Interviewer: What is the target?

Designer: It is a CGNR zinc finger domain-containing protein from Bacillaceae, possibly just one domain of it. The site is a largely helical surface, with hydrophobic side chains bordered by charged ones. All structures and binding effects here are computed, not measured.

Interviewer: The target sequence is: MRQSDLDALENKETLHALIHELRSLRSLCQIVLSDLEQNKEVSLDTIKQLQKMSEELNVRLTVASAEEAFKLVCEGMSVKDHVLYHIIRSIFHTLETTSVSRIRNCEHEECRLYFVDTSKPGKRRWCSMEMCGNRKKAAEFYAKKKKK

The starting design, a 93-residue minibinder, is: MKKKEKEEEKKEFKELIKFIKALLKQAYKNFKEDPGDEKEKEILQDAIEAYELFYIHFGIYKGYLDDDDDDIKKKFKELNKLAKKFEKEVKKR

How do they meet?

Designer: Mainly through the binder's first two helices. Binder F19 and L23 lie against a hydrophobic patch around target L18, while binder E12 forms a salt bridge with target R89, and binder D46 and E49 pair with target R23. This design is our initial parent sequence.

Interviewer: Binder G63, in helix 2, has no steady target contact. Is the G63→P variant a stronger binder?

Designer: No, it is predicted to bind about as well. The proline rests on target H93, but binder E49 loses a backbone hydrogen bond to target R26, so gain and loss may cancel.

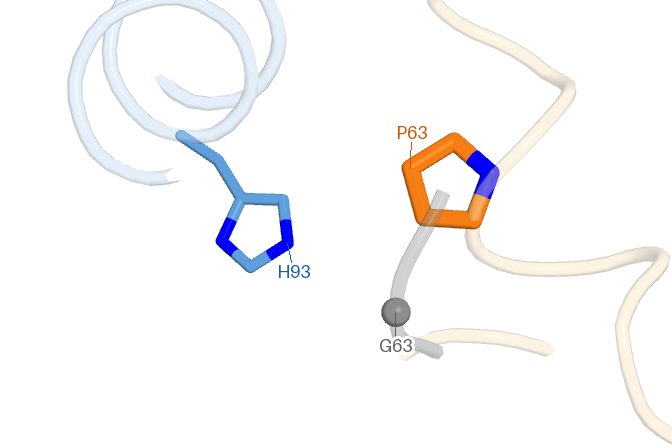
G63→P near target H93, with the old side chain gray, the new one orange and target residues blue. In every panel, a dashed line is a polar contact in that particular model; the text follows the consensus of the predictions, so the two can differ.

Interviewer: Binder A27, in helix 1, grazes target L15 and I19, and binder I56, in helix 2, leans on target C127. Does A27→R/I56→F favour or disfavour binding?

Designer: It disfavours binding in the prediction, so the parent sequence stays. The arginine only brushes target E10, the phenylalanine lies against target R26 and Q30, and the pose shifts, pulling binder L23 off target L18 and I19. Extra bulk may unseat the helices, though either mutation could be responsible.

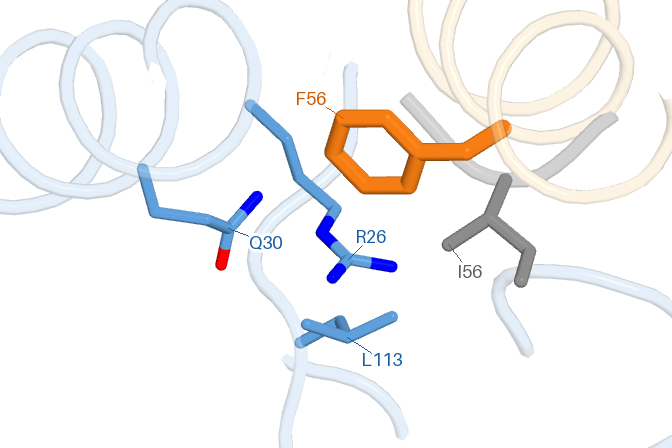
I56→F with target R26, Q30 and L113, the old binder overlaid on the new pose.

Interviewer: Binder G59, in helix 2, just reaches target T118, while binder I72, in helix 3, makes no lasting contact. Does G59→N/I72→L leave binding unchanged?

Designer: Yes, computed binding is essentially unchanged, and neither mutation is kept. The asparagine forms backbone-mediated hydrogen bonds with target T118 and C127, while the leucine stays out of contact. Such bonds may do little more than replace bonds to water.

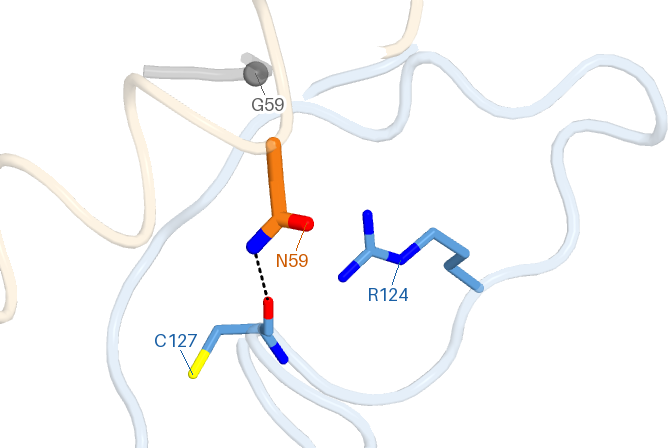
G59→N with target R124 and C127, the old binder overlaid on the new pose.

Interviewer: Neither binder E9, in helix 1, nor binder Y61, in helix 2, steadily touches the target. Does E9→R/Y61→N reduce affinity?

Designer: No, predicted affinity stays about the same. The arginine comes near the like-charged target R89 with no evident net penalty, and the asparagine finds no partner.

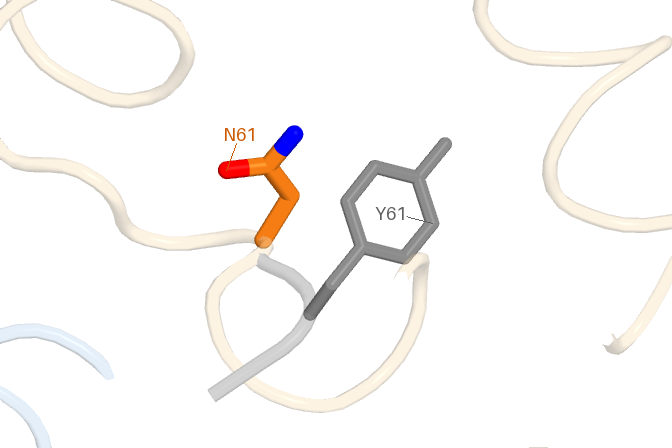
Y61→N, with no target residue close enough to draw.

Interviewer: Binder I60, in helix 2, also lacks a steady contact. Is I60→L a stronger binder?

Designer: No, it is expected to bind similarly. The leucine meets target S90 and binder F54 gains target I87, but binder L16 loses target H86. It looks like an even exchange of packing.

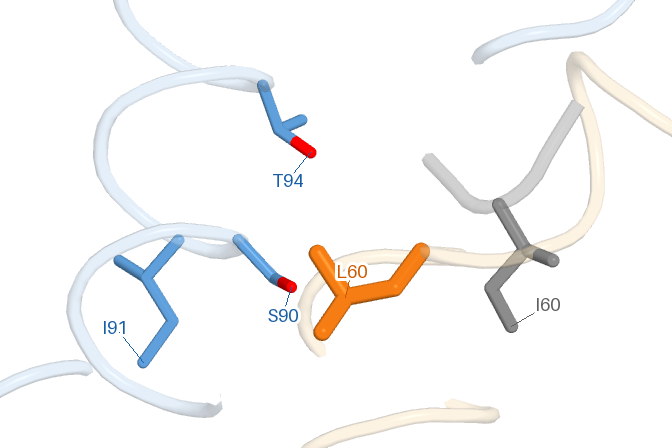
I60→L with target S90, I91 and T94.

Interviewer: Binder K84, in helix 3, skims target E130. Does K84→N help or hinder binding?

Designer: Neither, according to the prediction. The asparagine has no steady contact, and the lysine's opposite charge is probably too loosely engaged to be missed.

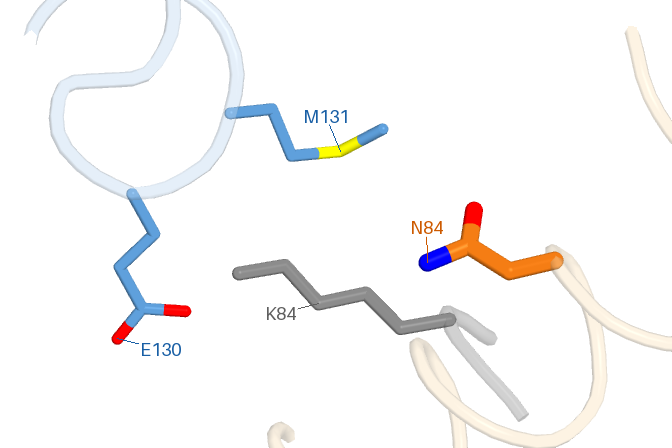
K84→N with target E130 and M131.

Interviewer: Binder I20, in helix 1, lightly touches target L22. Does binding stay the same with I20→L?

Designer: Yes, modelled binding is about level. The leucine loses that faint contact, which presumably contributes little.

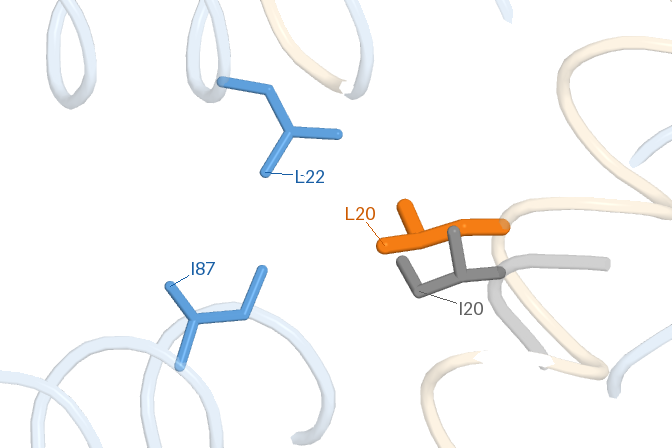
I20→L with target L22 and I87.

Interviewer: Binder E8, earlier in that helix, brushes target K71. Does E8→V lower affinity?

Designer: No, computed affinity holds roughly steady. The valine sits against target A69 and K71, and binder E9 forms a salt bridge with that lysine. These peripheral contacts seem to add little, and the parent sequence is still the starting design.

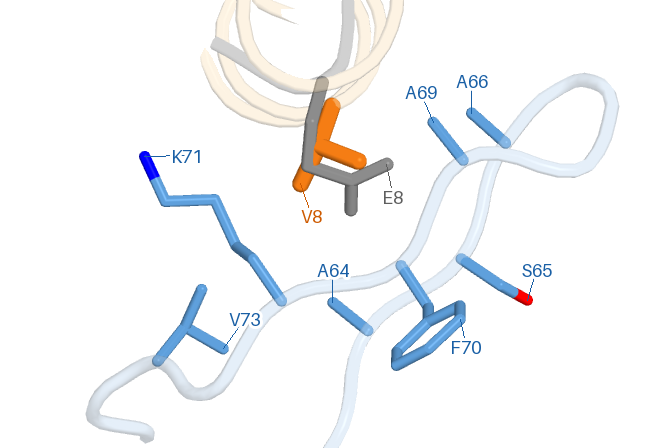
E8→V with nearby target residues, including A69, F70 and K71.

Interviewer: Binder E12, in helix 1, pairs with target R89. Binder E49, in helix 2, pairs with target R23 and makes a backbone hydrogen bond with target R26. Is the E12→R/E49→R variant a stronger binder?

Designer: No, it is predicted to bind about as well and is not kept. Both salt bridges go, and binder R12 faces a like charge, while binder R49 retains the hydrogen bond and packs against target R26. Perhaps water screens these charges enough to make them dispensable.

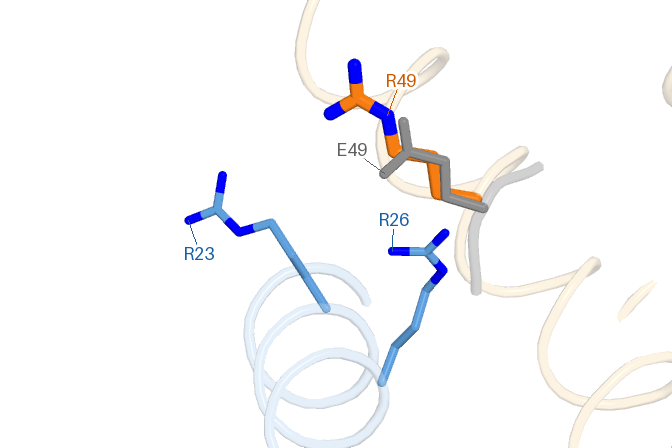
E49→R with target R23 and R26.

Interviewer: Back to binder G59 and its faint contact with target T118. Does G59→L favour or disfavour binding?

Designer: It favours binding in the prediction and becomes the parent sequence. The leucine nestles against target L113 and F115, and the pose shifts. Binder E9 now reaches target H93, and binder H57 hydrogen-bonds to target T94. Covering a hydrophobic patch probably pays in a way that the earlier asparagine's polar bonds do not. Leucine also suits a helix better than glycine.

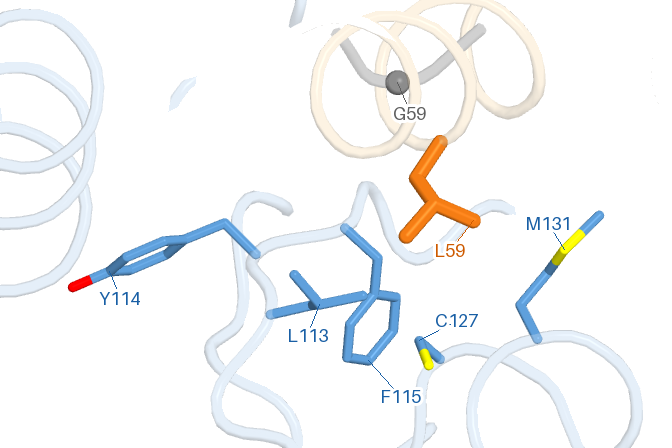
G59→L with target L113, Y114, F115, C127 and M131, the old binder overlaid on the new pose.

Interviewer: In this parent sequence, binder H57 in helix 2 lies against target S90, I91 and T94, hydrogen-bonding to the serine's backbone and to the threonine. Does H57→S leave binding unchanged?

Designer: No, predicted binding goes down, so the histidine stays. Serine retains only the contact with target I91. It is probably too short to fill the space or reach the polar partners.

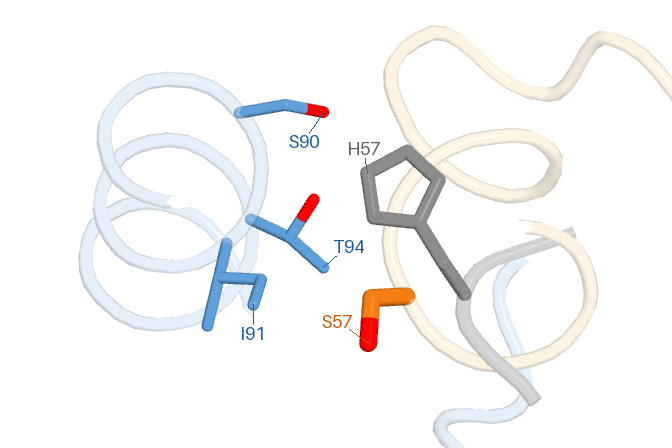
H57→S with target S90, I91 and T94.

Interviewer: Binder F58, next along, touches target I87 in the starting design but has no steady contact now. Does F58→Y reduce affinity?

Designer: No, expected affinity is much the same. Tyrosine makes no steady contact either, so its hydroxyl apparently has nothing to offer the target.

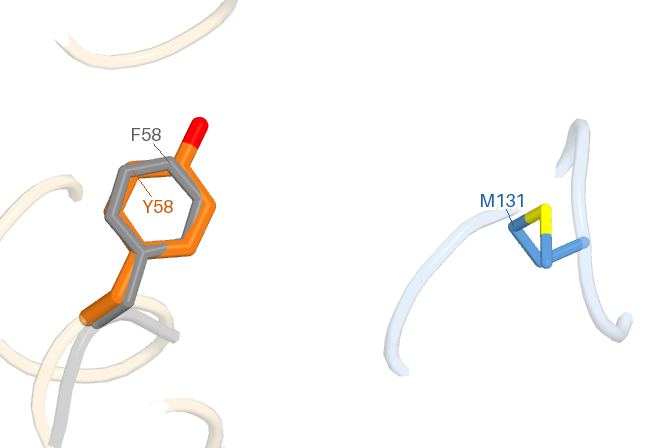
F58→Y with target M1​31.

Interviewer: Binder E15, in helix 1, hydrogen-bonds to the backbone of target M1. Does E15→M make a stronger binder?

Designer: No, it is predicted to be weaker and is dropped. Methionine packs against target M1 but cannot replace the hydrogen bond, and binder E9 loses its hold on target H93. A polar anchor seems more useful here than hydrophobic contact.

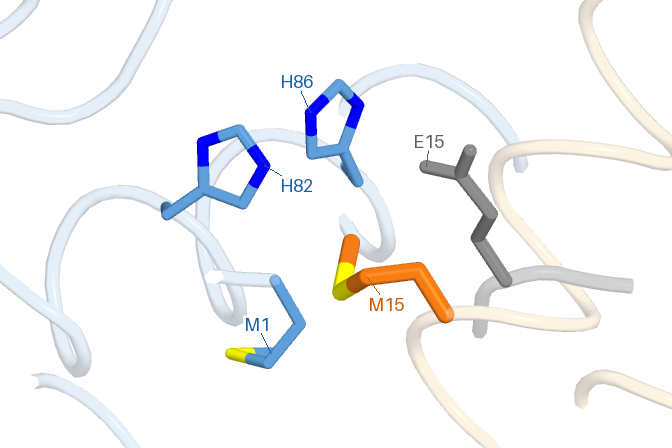
E15→M with target M1, H82 and H86.

Interviewer: Binder E12 still pairs with target R89, and binder L23, also in helix 1, sits among target L15, L18 and I19. Does E12→W/L23→Q favour or disfavour binding?

Designer: It strongly disfavours predicted binding and is not carried forward. The variant has no reliable pose, so new contacts cannot be described. I suspect the cost of burying polar glutamine in a hydrophobic patch, since the earlier variant with arginine at binder position 12 is tolerated. But the tryptophan's bulk could also matter.

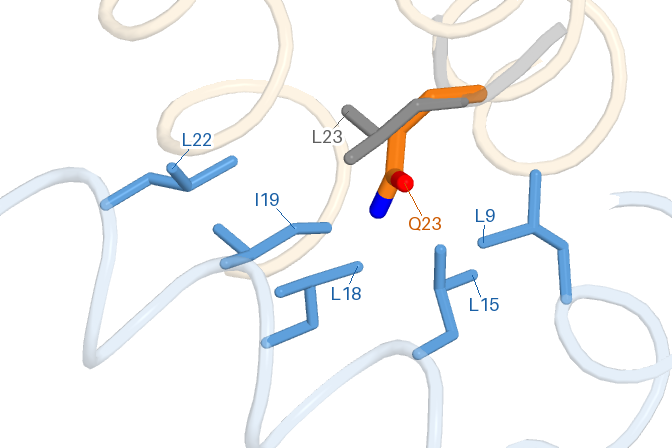
L23→Q with target L9, L15, L18, I19 and L22, the variant overlaid on the parent sequence's pose.

Interviewer: Binder H57 holds target S90, I91 and T94, and binder Y64, further along helix 2, rests on target T97. Is binding unchanged with H57→A/Y64→A?

Designer: No, computed binding falls, and both original residues stay. Binder A57 has no steady contact, binder A64 only grazes target H93, and the pose shifts. This fits the serine result, suggesting that small side chains fall short at binder position 57, but the tyrosine's share cannot be separated.

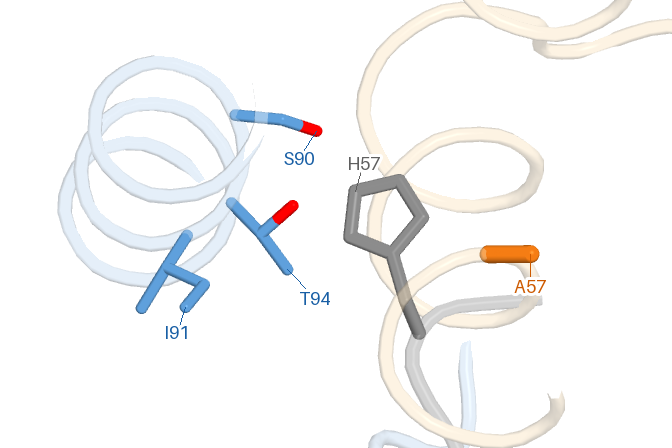
H57→A with target S90, I91 and T94.

Interviewer: With L59 in the binder, its I60 now contacts target L33, T94, T98 and V116. Does I60→L reduce affinity in this setting?

Designer: No, predicted affinity is again about the same, and isoleucine stays. Leucine keeps target L33 and V116 and trades the threonines for target F115. This hydrophobic spot seems to accept either shape.

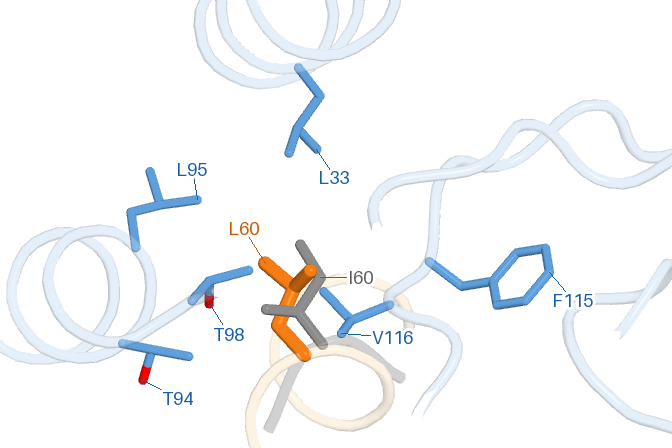
I60→L with target L33, T94, L95, T98, F115 and V116.

Interviewer: Binder E9 now packs against and hydrogen-bonds to target H93, and binder I56 leans on target L113. Is the E9→R/I56→Q variant a stronger binder?

Designer: Yes, it is predicted to be stronger, and both mutations are carried forward. The arginine keeps the packing on target H93 without the hydrogen bond. The glutamine lies against target L33, L113 and Y114, and hydrogen-bonds to target Q30 and the backbone of target Y114. Binder H57 loses its bond to target T94, which therefore seems dispensable. Glutamine's mix of packing and polar bonds is a plausible explanation, but neither mutation is tested alone, and the earlier neutral variant containing E9→R has a different parent sequence.

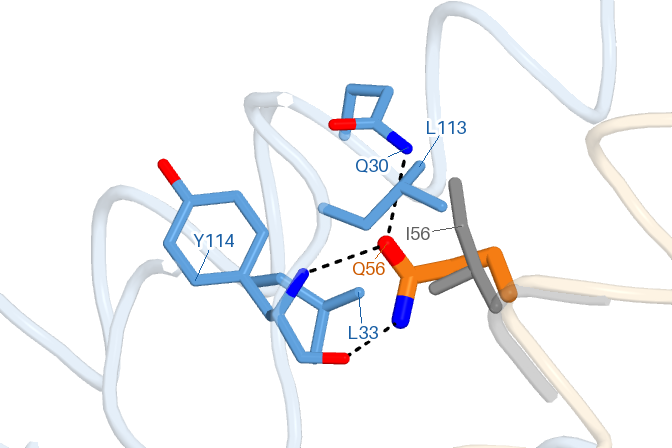
I56→Q with target Q30, L33, L113 and Y114.

Interviewer: Which design comes out best overall?

Designer: The one with E9→R/I56→Q/G59→L, which is predicted to bind better than the start and has a confidently modelled interface. Its sequence is: MKKKEKEERKKEFKELIKFIKALLKQAYKNFKEDPGDEKEKEILQDAIEAYELFYQHFLIYKGYLDDDDDDIKKKFKELNKLAKKFEKEVKKR

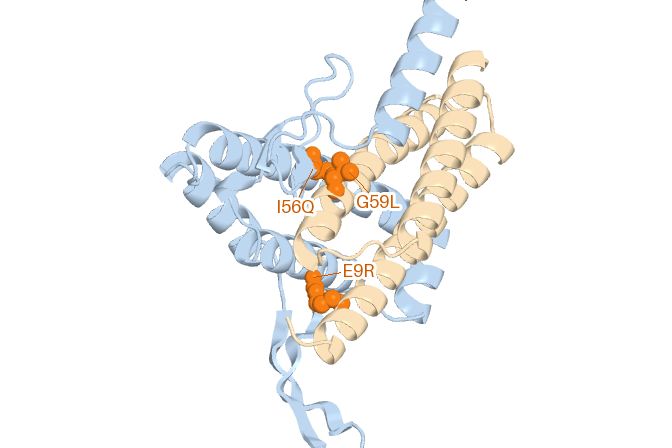
The whole final complex, with the target pale blue, the binder pale orange and side chains that differ from the start as orange spheres.

Interviewer: What does this target want from a binder?

Designer: The predictions favour hydrophobic coverage of two areas. Binder F19 and L23 cover the helical patch around target L9, L15, L18 and I19, although the phenylalanine is never varied. Binder L59 and an isoleucine or leucine at position 60 cover the area around target L113, F115 and V116. Leucine at binder position 59 is the only mutation that improves predicted binding on its own.

They also favour polar side chains that reach specific partners: binder H57 against target S90, I91 and T94, binder E15 at the backbone of target M1, and probably binder Q56 between target Q30 and Y114.

They argue against shrinking binder H57 or replacing binder E15 with methionine. More tentatively, since the evidence comes from paired mutations, they argue against a polar residue at binder position 23 and added bulk at positions 27 and 56. Changes at the loosely engaged binder positions 8, 20, 58 and 84 make little predicted difference.